Substitutions in a minibinder against a Planctomycetia cytoskeletal protein

The target was a protein of the polymer-forming cytoskeletal family from Planctomycetia, and the sequence used may represent just one domain of it. The site was a surface of strands and connecting loops in the first half of the chain, where charged side chains lay among hydrophobic and small polar ones.

Target sequence: MNQILASSLIFFGMMAGGVSAAADITIRKSGALAWTVDEKGAIRERGKKVGSIDSNGKVRKNGALIGEIESGGTIRRSGSKIGSVESGGKVRKQGRLIGEVNSGGTIRQSGRSWGSSSNCCDDQGRRKVVAVIVFFGGFFN

Starting binder, 68 residues: SPPITLAEFEANVLSEPDDDAPSVGSFRAQLEDLLAQGVTEDELRRVARRMRGRARRNFERALERALA

All structures and outcomes described here came from computation, and none was measured. Each mutant was compared with the parent, meaning the best design up to that point, and replaced it only by ranking higher. The first parent was the starting binder, which the model could not place on the target with confidence.

1. D20→A ranked lower than the parent. The substitution removed a negative charge from a binder loop. Neither design had a reliable placement, so there were no contacts from which to explain the decline, and D20 stayed.

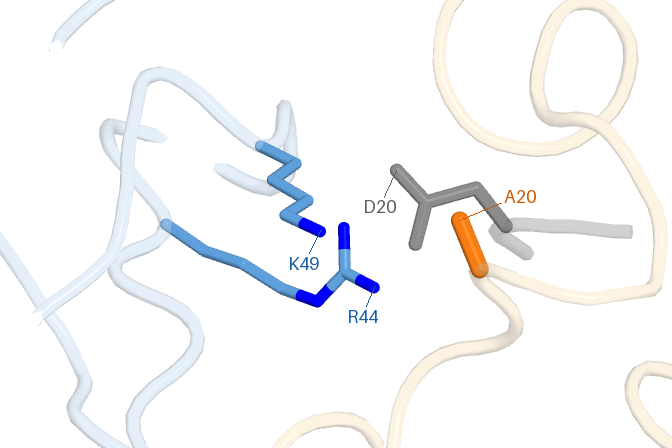
D20→A near target R44 and K49, with the old side chain in gray, the new one in orange and target residues in blue. These views use one predicted model apiece and draw its polar contacts as dashes; some don't hold up in repeat predictions, and the text doesn't count them.

2. E16→D together with D20→A came out behind in the prediction. This mutant shortened one acidic loop residue and removed the charge of another, and its position on the target remained uncertain. Since D20→A had already fallen behind alone, the result said little about E16→D. Neither was kept.

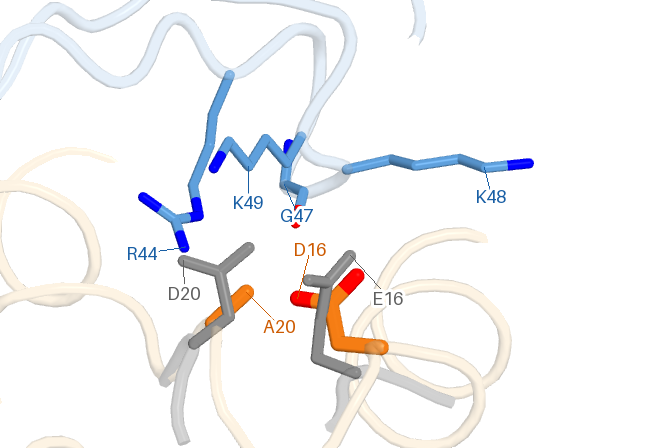
E16→D and D20→A, shown with target R44, G47, K48 and K49.

3. D33→E left the ranking about where it was. The substitution lengthened an acidic side chain in the binder's second helix by one carbon while preserving its charge. With no dependable binding arrangement before or after, its contacts could not be judged, and the starting binder remained the parent.

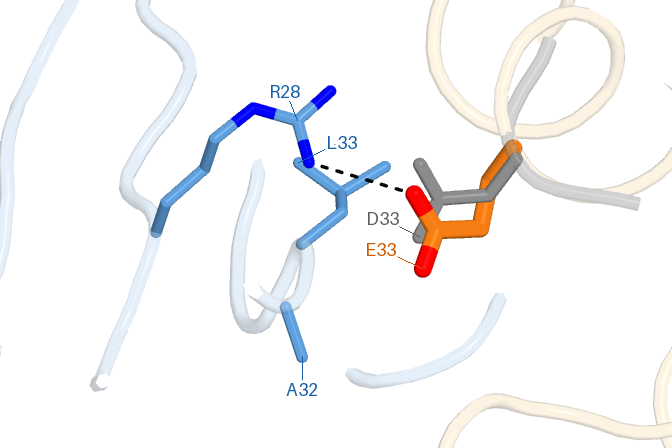
D33→E, shown with target R28, A32 and L33.

4. Q30→W improved the modelled interface. The binder now had a credible placement, in which the tryptophan on its second helix lay against target L33, A34, W35 and T36 in a strand, and against E45 and R46. A broad, rigid ring can cover both hydrophobic side chains and the carbon stems of charged ones, so it probably supplied an anchor that the flexible, polar glutamine could not. This mutant became the parent.

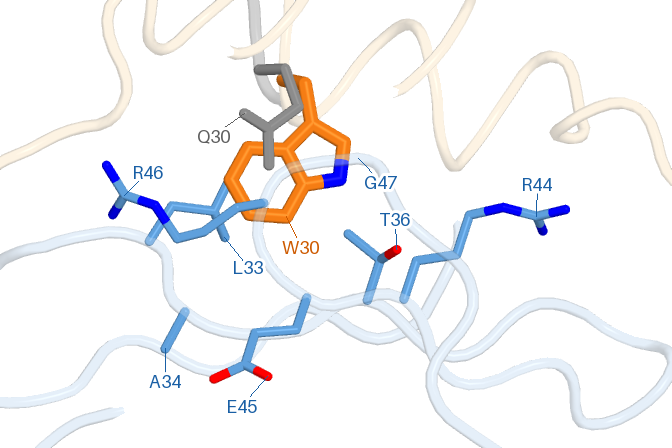
Q30→W amid target L33, A34, T36, R44, E45, R46 and G47.

5. N12→Q with D33→Q made the binder less likely to bind, by the model. In the parent, N12 on the first helix hydrogen-bonded to the backbone of target R46 and rested against K48, while D33 formed a salt bridge with target R28 and touched L33. The mutant could no longer be placed confidently. Either the longer amide at 12 or the lost charge at 33 might have been responsible, and both substitutions were dropped.

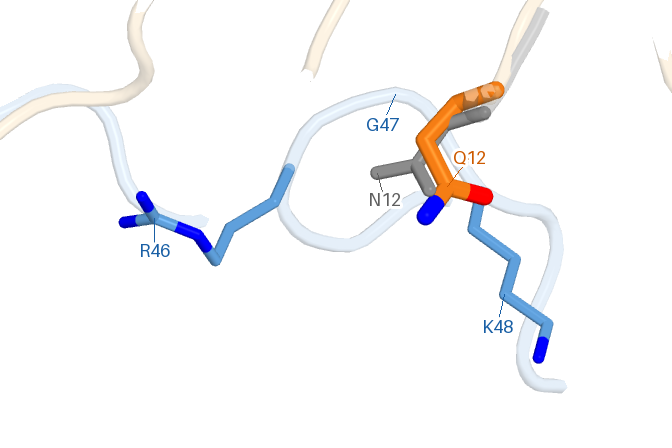
N12→Q beside target R46, G47 and K48.

6. G25→M ranked about level with the parent. The glycine in the second helix had only grazed target D24, whereas methionine reached target A21 and A23. Elsewhere, binder E8 settled against target R46, W30 gained a hydrogen bond to T36, and S26 exchanged its backbone hydrogen bond to D24 for one through its side chain. However, binder D20 lost a salt bridge to target R44, and S23 lost a hydrogen bond to D24. Gains and losses apparently cancelled, and G25 was retained.

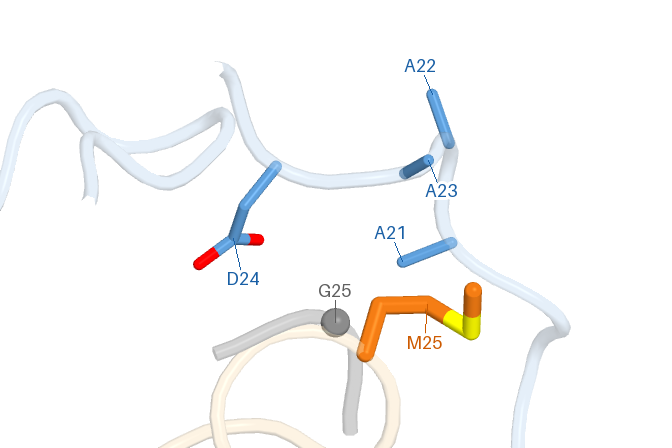
G25→M next to target A21, A22, A23 and D24.

7. With E8→N, the modelled interface deteriorated sharply. E8, on the first helix, had formed a salt bridge with target R46, and the mutant had no trustworthy placement at all. Asparagine is both shorter and uncharged, so it presumably could not hold the arginine as glutamate had. The size of the drop from this single substitution suggested that the pairing was central to the interface, and E8 stayed.

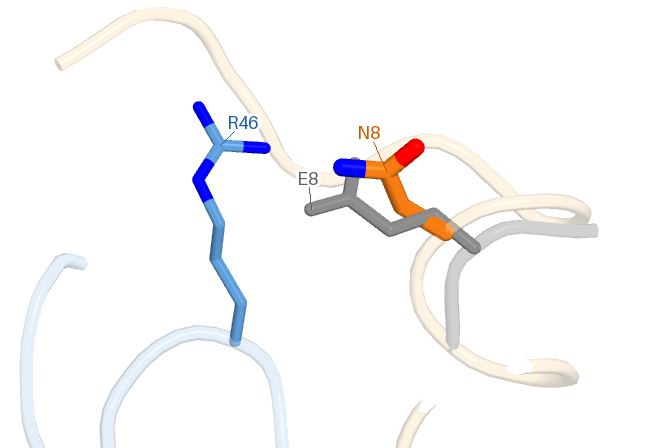
E8→N facing target R46.

8. A29→R came out behind the parent in the prediction. The alanine, next to W30 in the second helix, had made only slight contact with target T26, L33 and T36. With arginine there, the model lost confidence in the binder's position. Light contact does not necessarily mean spare room, and a long cation may have been crowded here or repelled by the site's basic residues. The substitution was discarded.

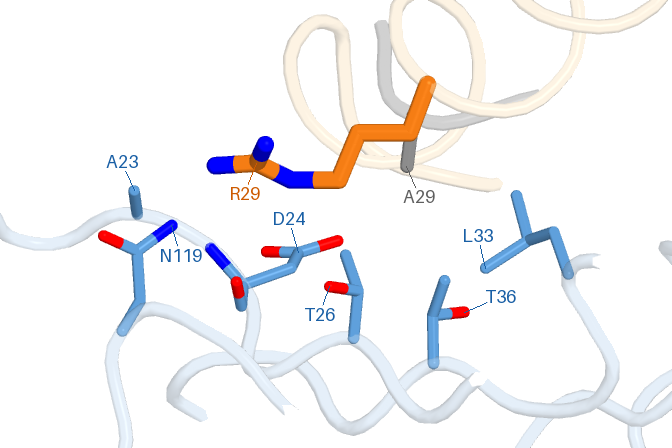
A29→R, shown with target A23, D24, T26, L33, T36 and N119.

9. I4→R combined with D33→Q ranked lower. I4, in the binder's N-terminal loop, had leaned on target R46, and D33 had paired with target R28. The mutant put a positive charge where a hydrophobic side chain had met one arginine and removed a negative charge from beside another, and its placement became unreliable. Both changes looked electrostatically unfavorable, but their effects could not be separated. Neither went forward.

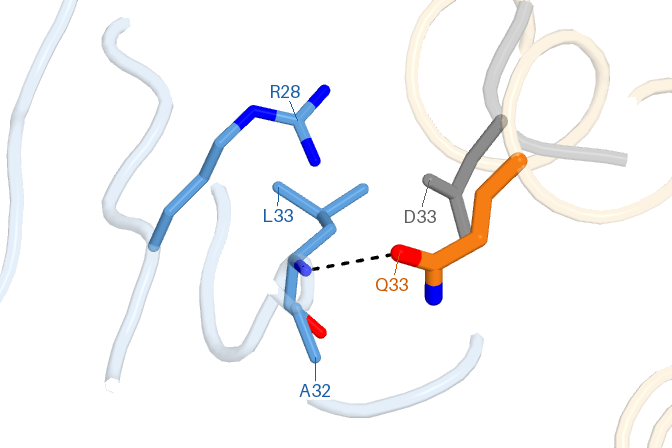
D33→Q near target R28, A32 and L33.

10. W30→F was about as likely to bind as the parent, by the model. Phenylalanine kept the contacts with target L33, T36 and R46 and added G47, but did not reach A34, W35 or E45. Binder F9 also lost touch with target G47. The even outcome suggested that an aromatic ring mattered more here than tryptophan's full breadth. With no gain from the exchange, W30 remained.

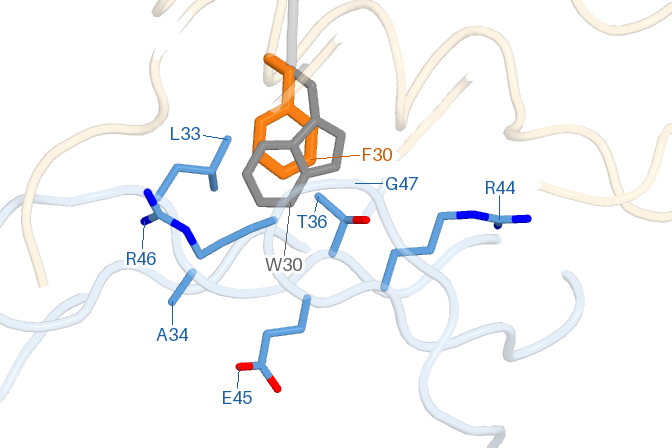
W30→F among target L33, A34, T36, R44, E45, R46 and G47.

11. I4→T with E16→F caused the modelled interface to deteriorate. These binder loop residues had rested against target R46 and K48, respectively, and the mutant lacked a convincing placement. Threonine offered less hydrophobic surface than isoleucine, while phenylalanine put a bulky, neutral ring where an acid had faced a lysine. Either could account for the decline, and the parent was unchanged.

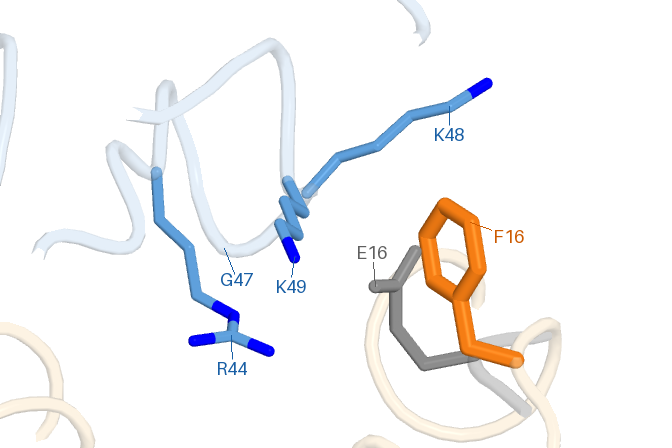
E16→F near target R44, G47, K48 and K49, with the mutant laid onto the earlier design's pose.

12. R28→E, in the binder's second helix, ranked below the parent. Binder R28 had made no consistent contact with the target, yet reversing its charge left the model unsure where the binder sat. The contacts did not explain this, although an effect on the binder's own structure was possible. The arginine was kept.

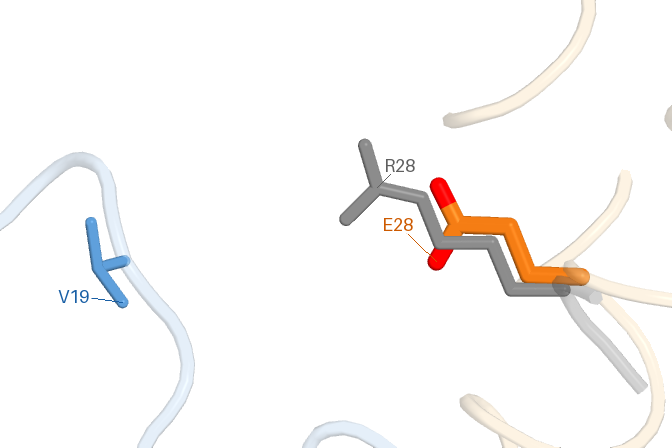
Binder R28→E, shown with target V19.

13. D33→E, now made in the parent carrying W30, came out ahead in the prediction. Glutamate preserved the salt bridge to target R28 and the contact with L33, and added a hydrogen bond to the L33 backbone. Binder E8 also came to lie against target R46. The extra carbon probably let the acid reach both of its partners. The same substitution had made no difference in mutant 3, which suggested that it helped only once the helix was anchored. This mutant became the parent.

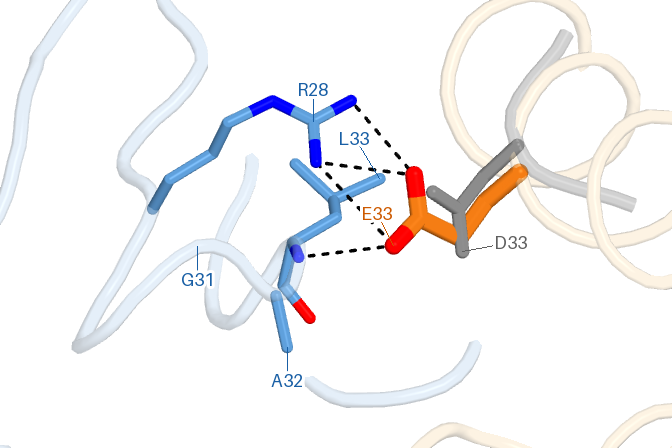
D33→E beside target R28, G31, A32 and L33.

14. E33→M lowered the predicted likelihood of binding. Methionine still lay against target L33, but the salt bridge to target R28 and the hydrogen bond to the L33 backbone were gone, and binder E8 no longer nestled against R46. Because methionine is roughly as long as glutamate, the comparison implied that the carboxylate mattered and that hydrophobic contact could not replace it. E33 stayed.

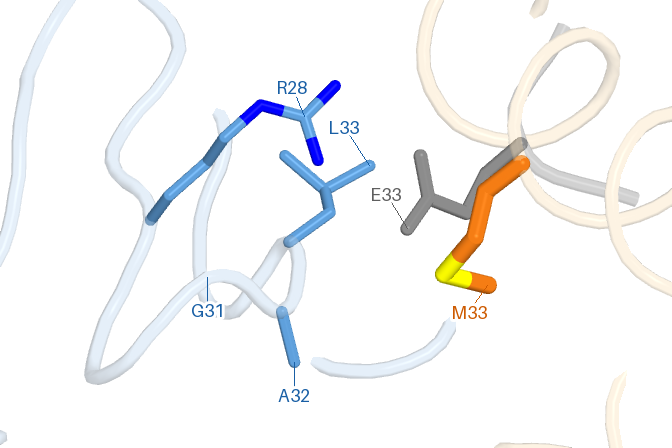
E33→M, shown with target R28, G31, A32 and L33.

15. I4→V together with R65→A ranked far higher than the parent. Valine in the N-terminal loop rested on target R46 just as isoleucine had, and position 65, in the fourth helix, had no lasting contact with the target either way. The contacts therefore did not account for the gain. A more compact fit at 4 or a change within the binder at 65 was conceivable, but neither was tested alone. Both were carried forward.

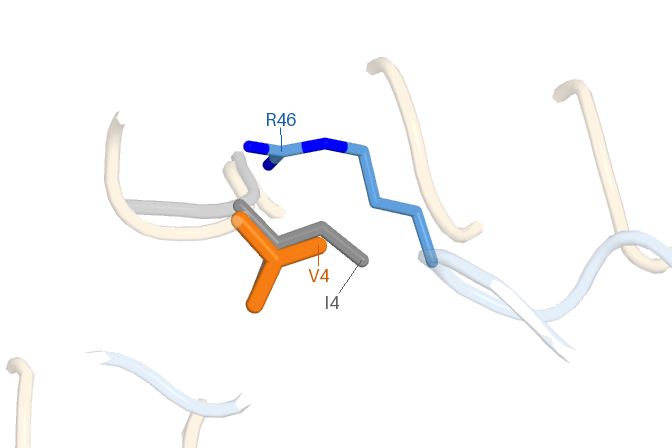
I4→V against target R46.

16. N12→Q, this time alone, came out far behind in the prediction. Glutamine kept the contact with target K48 but lost the hydrogen bond to the backbone of R46, and a new hydrogen bond from binder S26 to target D24 did not make up for it. Both side chains end in the same amide, so the extra carbon probably carried that group out of position. This substitution may also have contributed to the decline of mutant 5. N12 was retained.

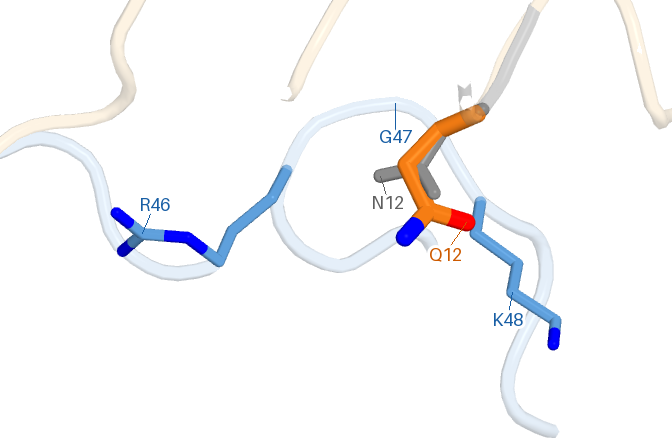
N12→Q near target R46, G47 and K48, with the old binder laid onto the new pose.

17. P2→R with P22→A greatly improved the modelled interface. Binder position 2 kept its backbone hydrogen bond to target R46, and the new arginine also lay against that residue despite their like charges. A22 touched target R44, as the proline had. Binder S1 gained a backbone-to-backbone hydrogen bond with target K29, and N12 gained contact with G47. Removing rigid prolines may have let the loops settle, and arginines can stack on one another, but neither substitution could be credited separately. Both entered the parent.

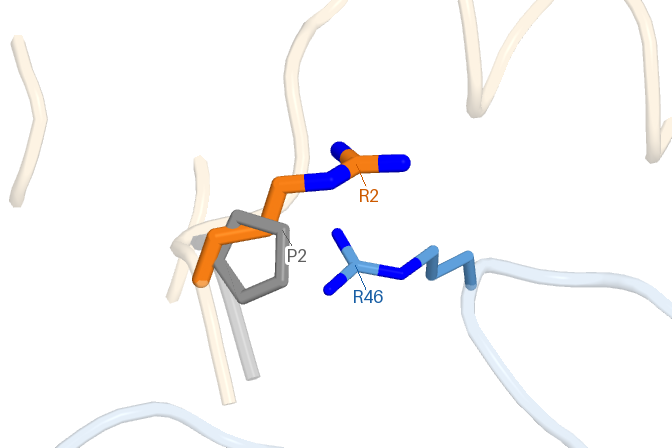
P2→R alongside target R46.

18. S1→D made the binder much less likely to bind, by the model. The terminal serine had rested against target K29, shared a backbone hydrogen bond with it and hydrogen-bonded to R46. Aspartate lost these interactions and merely brushed K29 and A32. An acid might seem suited to a spot between lysine and arginine, but the fit apparently depended more on serine's small size and hydroxyl. S1 stayed.

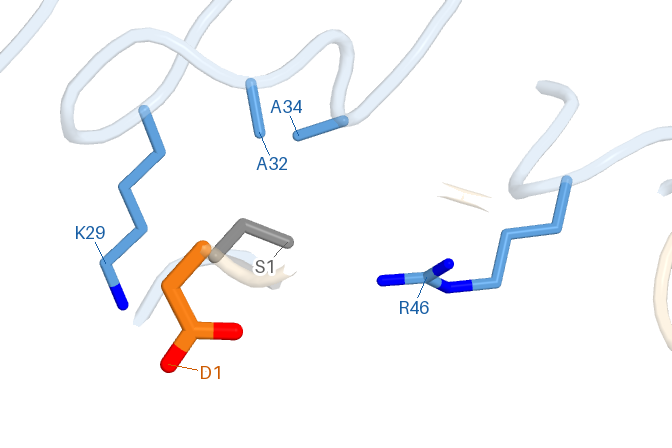
S1→D near target K29, A32, A34 and R46.

19. R2→P combined with W30→D ranked far lower. Proline kept the backbone hydrogen bond to target R46 but lost the side-chain contact, and aspartate only skimmed target L33 and G47 in place of tryptophan's broad footprint. Binder S1 lost its contacts with K29 and R46, although S26 gained a hydrogen bond to D24. Losing the aromatic anchor was a plausible cause, but the returning proline may also have displaced the N-terminus. Neither substitution was kept.

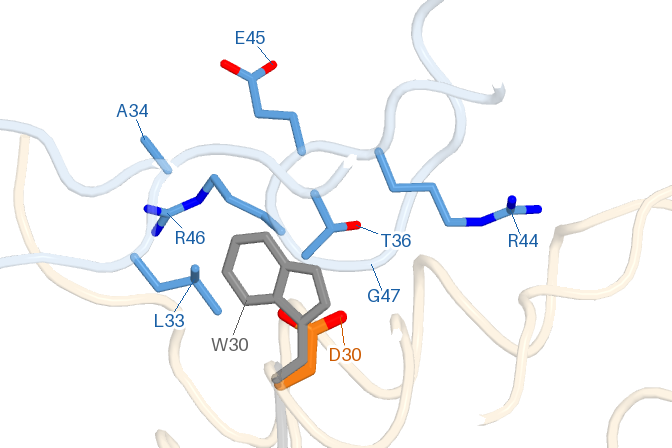
W30→D amid target L33, A34, T36, R44, E45, R46 and G47.

The best design overall was mutant 17, which carried P2→R, I4→V, P22→A, Q30→W, D33→E and R65→A. It ranked far above the starting binder, and its predicted interface was confident.

Final binder: SRPVTLAEFEANVLSEPDDDAASVGSFRAWLEELLAQGVTEDELRRVARRMRGRARRNFERALEAALA

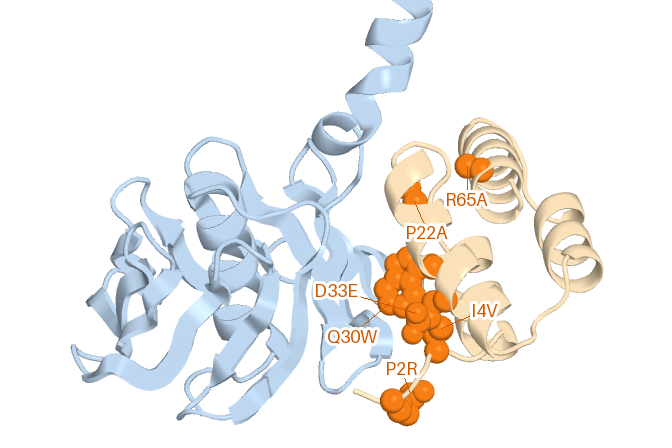
The final complex, with the target in pale blue, the binder in pale orange and side chains that differ from the start as orange spheres.

Taken together, the predictions favored a binder that surrounded target R46 and covered the neighboring strand from L33 to T36. They called for an aromatic residue at binder position 30, where tryptophan and phenylalanine did about equally well. Around R46, they favored glutamate at 8 for the salt bridge, asparagine at 12 for the backbone hydrogen bond, and serine at 1, which also held target K29. At 33 they preferred an acid to pair with target R28, ideally glutamate, which also reached the L33 backbone.

Binder R2, V4, A22 and A65 belonged to the favored design, though each arrived as part of a pair. Acidic E16 and D20 formed salt bridges with target R44 and K49, respectively, in the final model, while S23 and S26 hydrogen-bonded to target D24. Their individual importance at that interface was less certain.

The predictions argued against removing the acids at binder positions 8, 20 and 33, lengthening the amide at 12, or putting arginine at 29. They also disfavored adding acids indiscriminately, since aspartate at 1 and glutamate at 28 both fell behind. On this basic surface, negative charge was favored where it could reach a specific partner.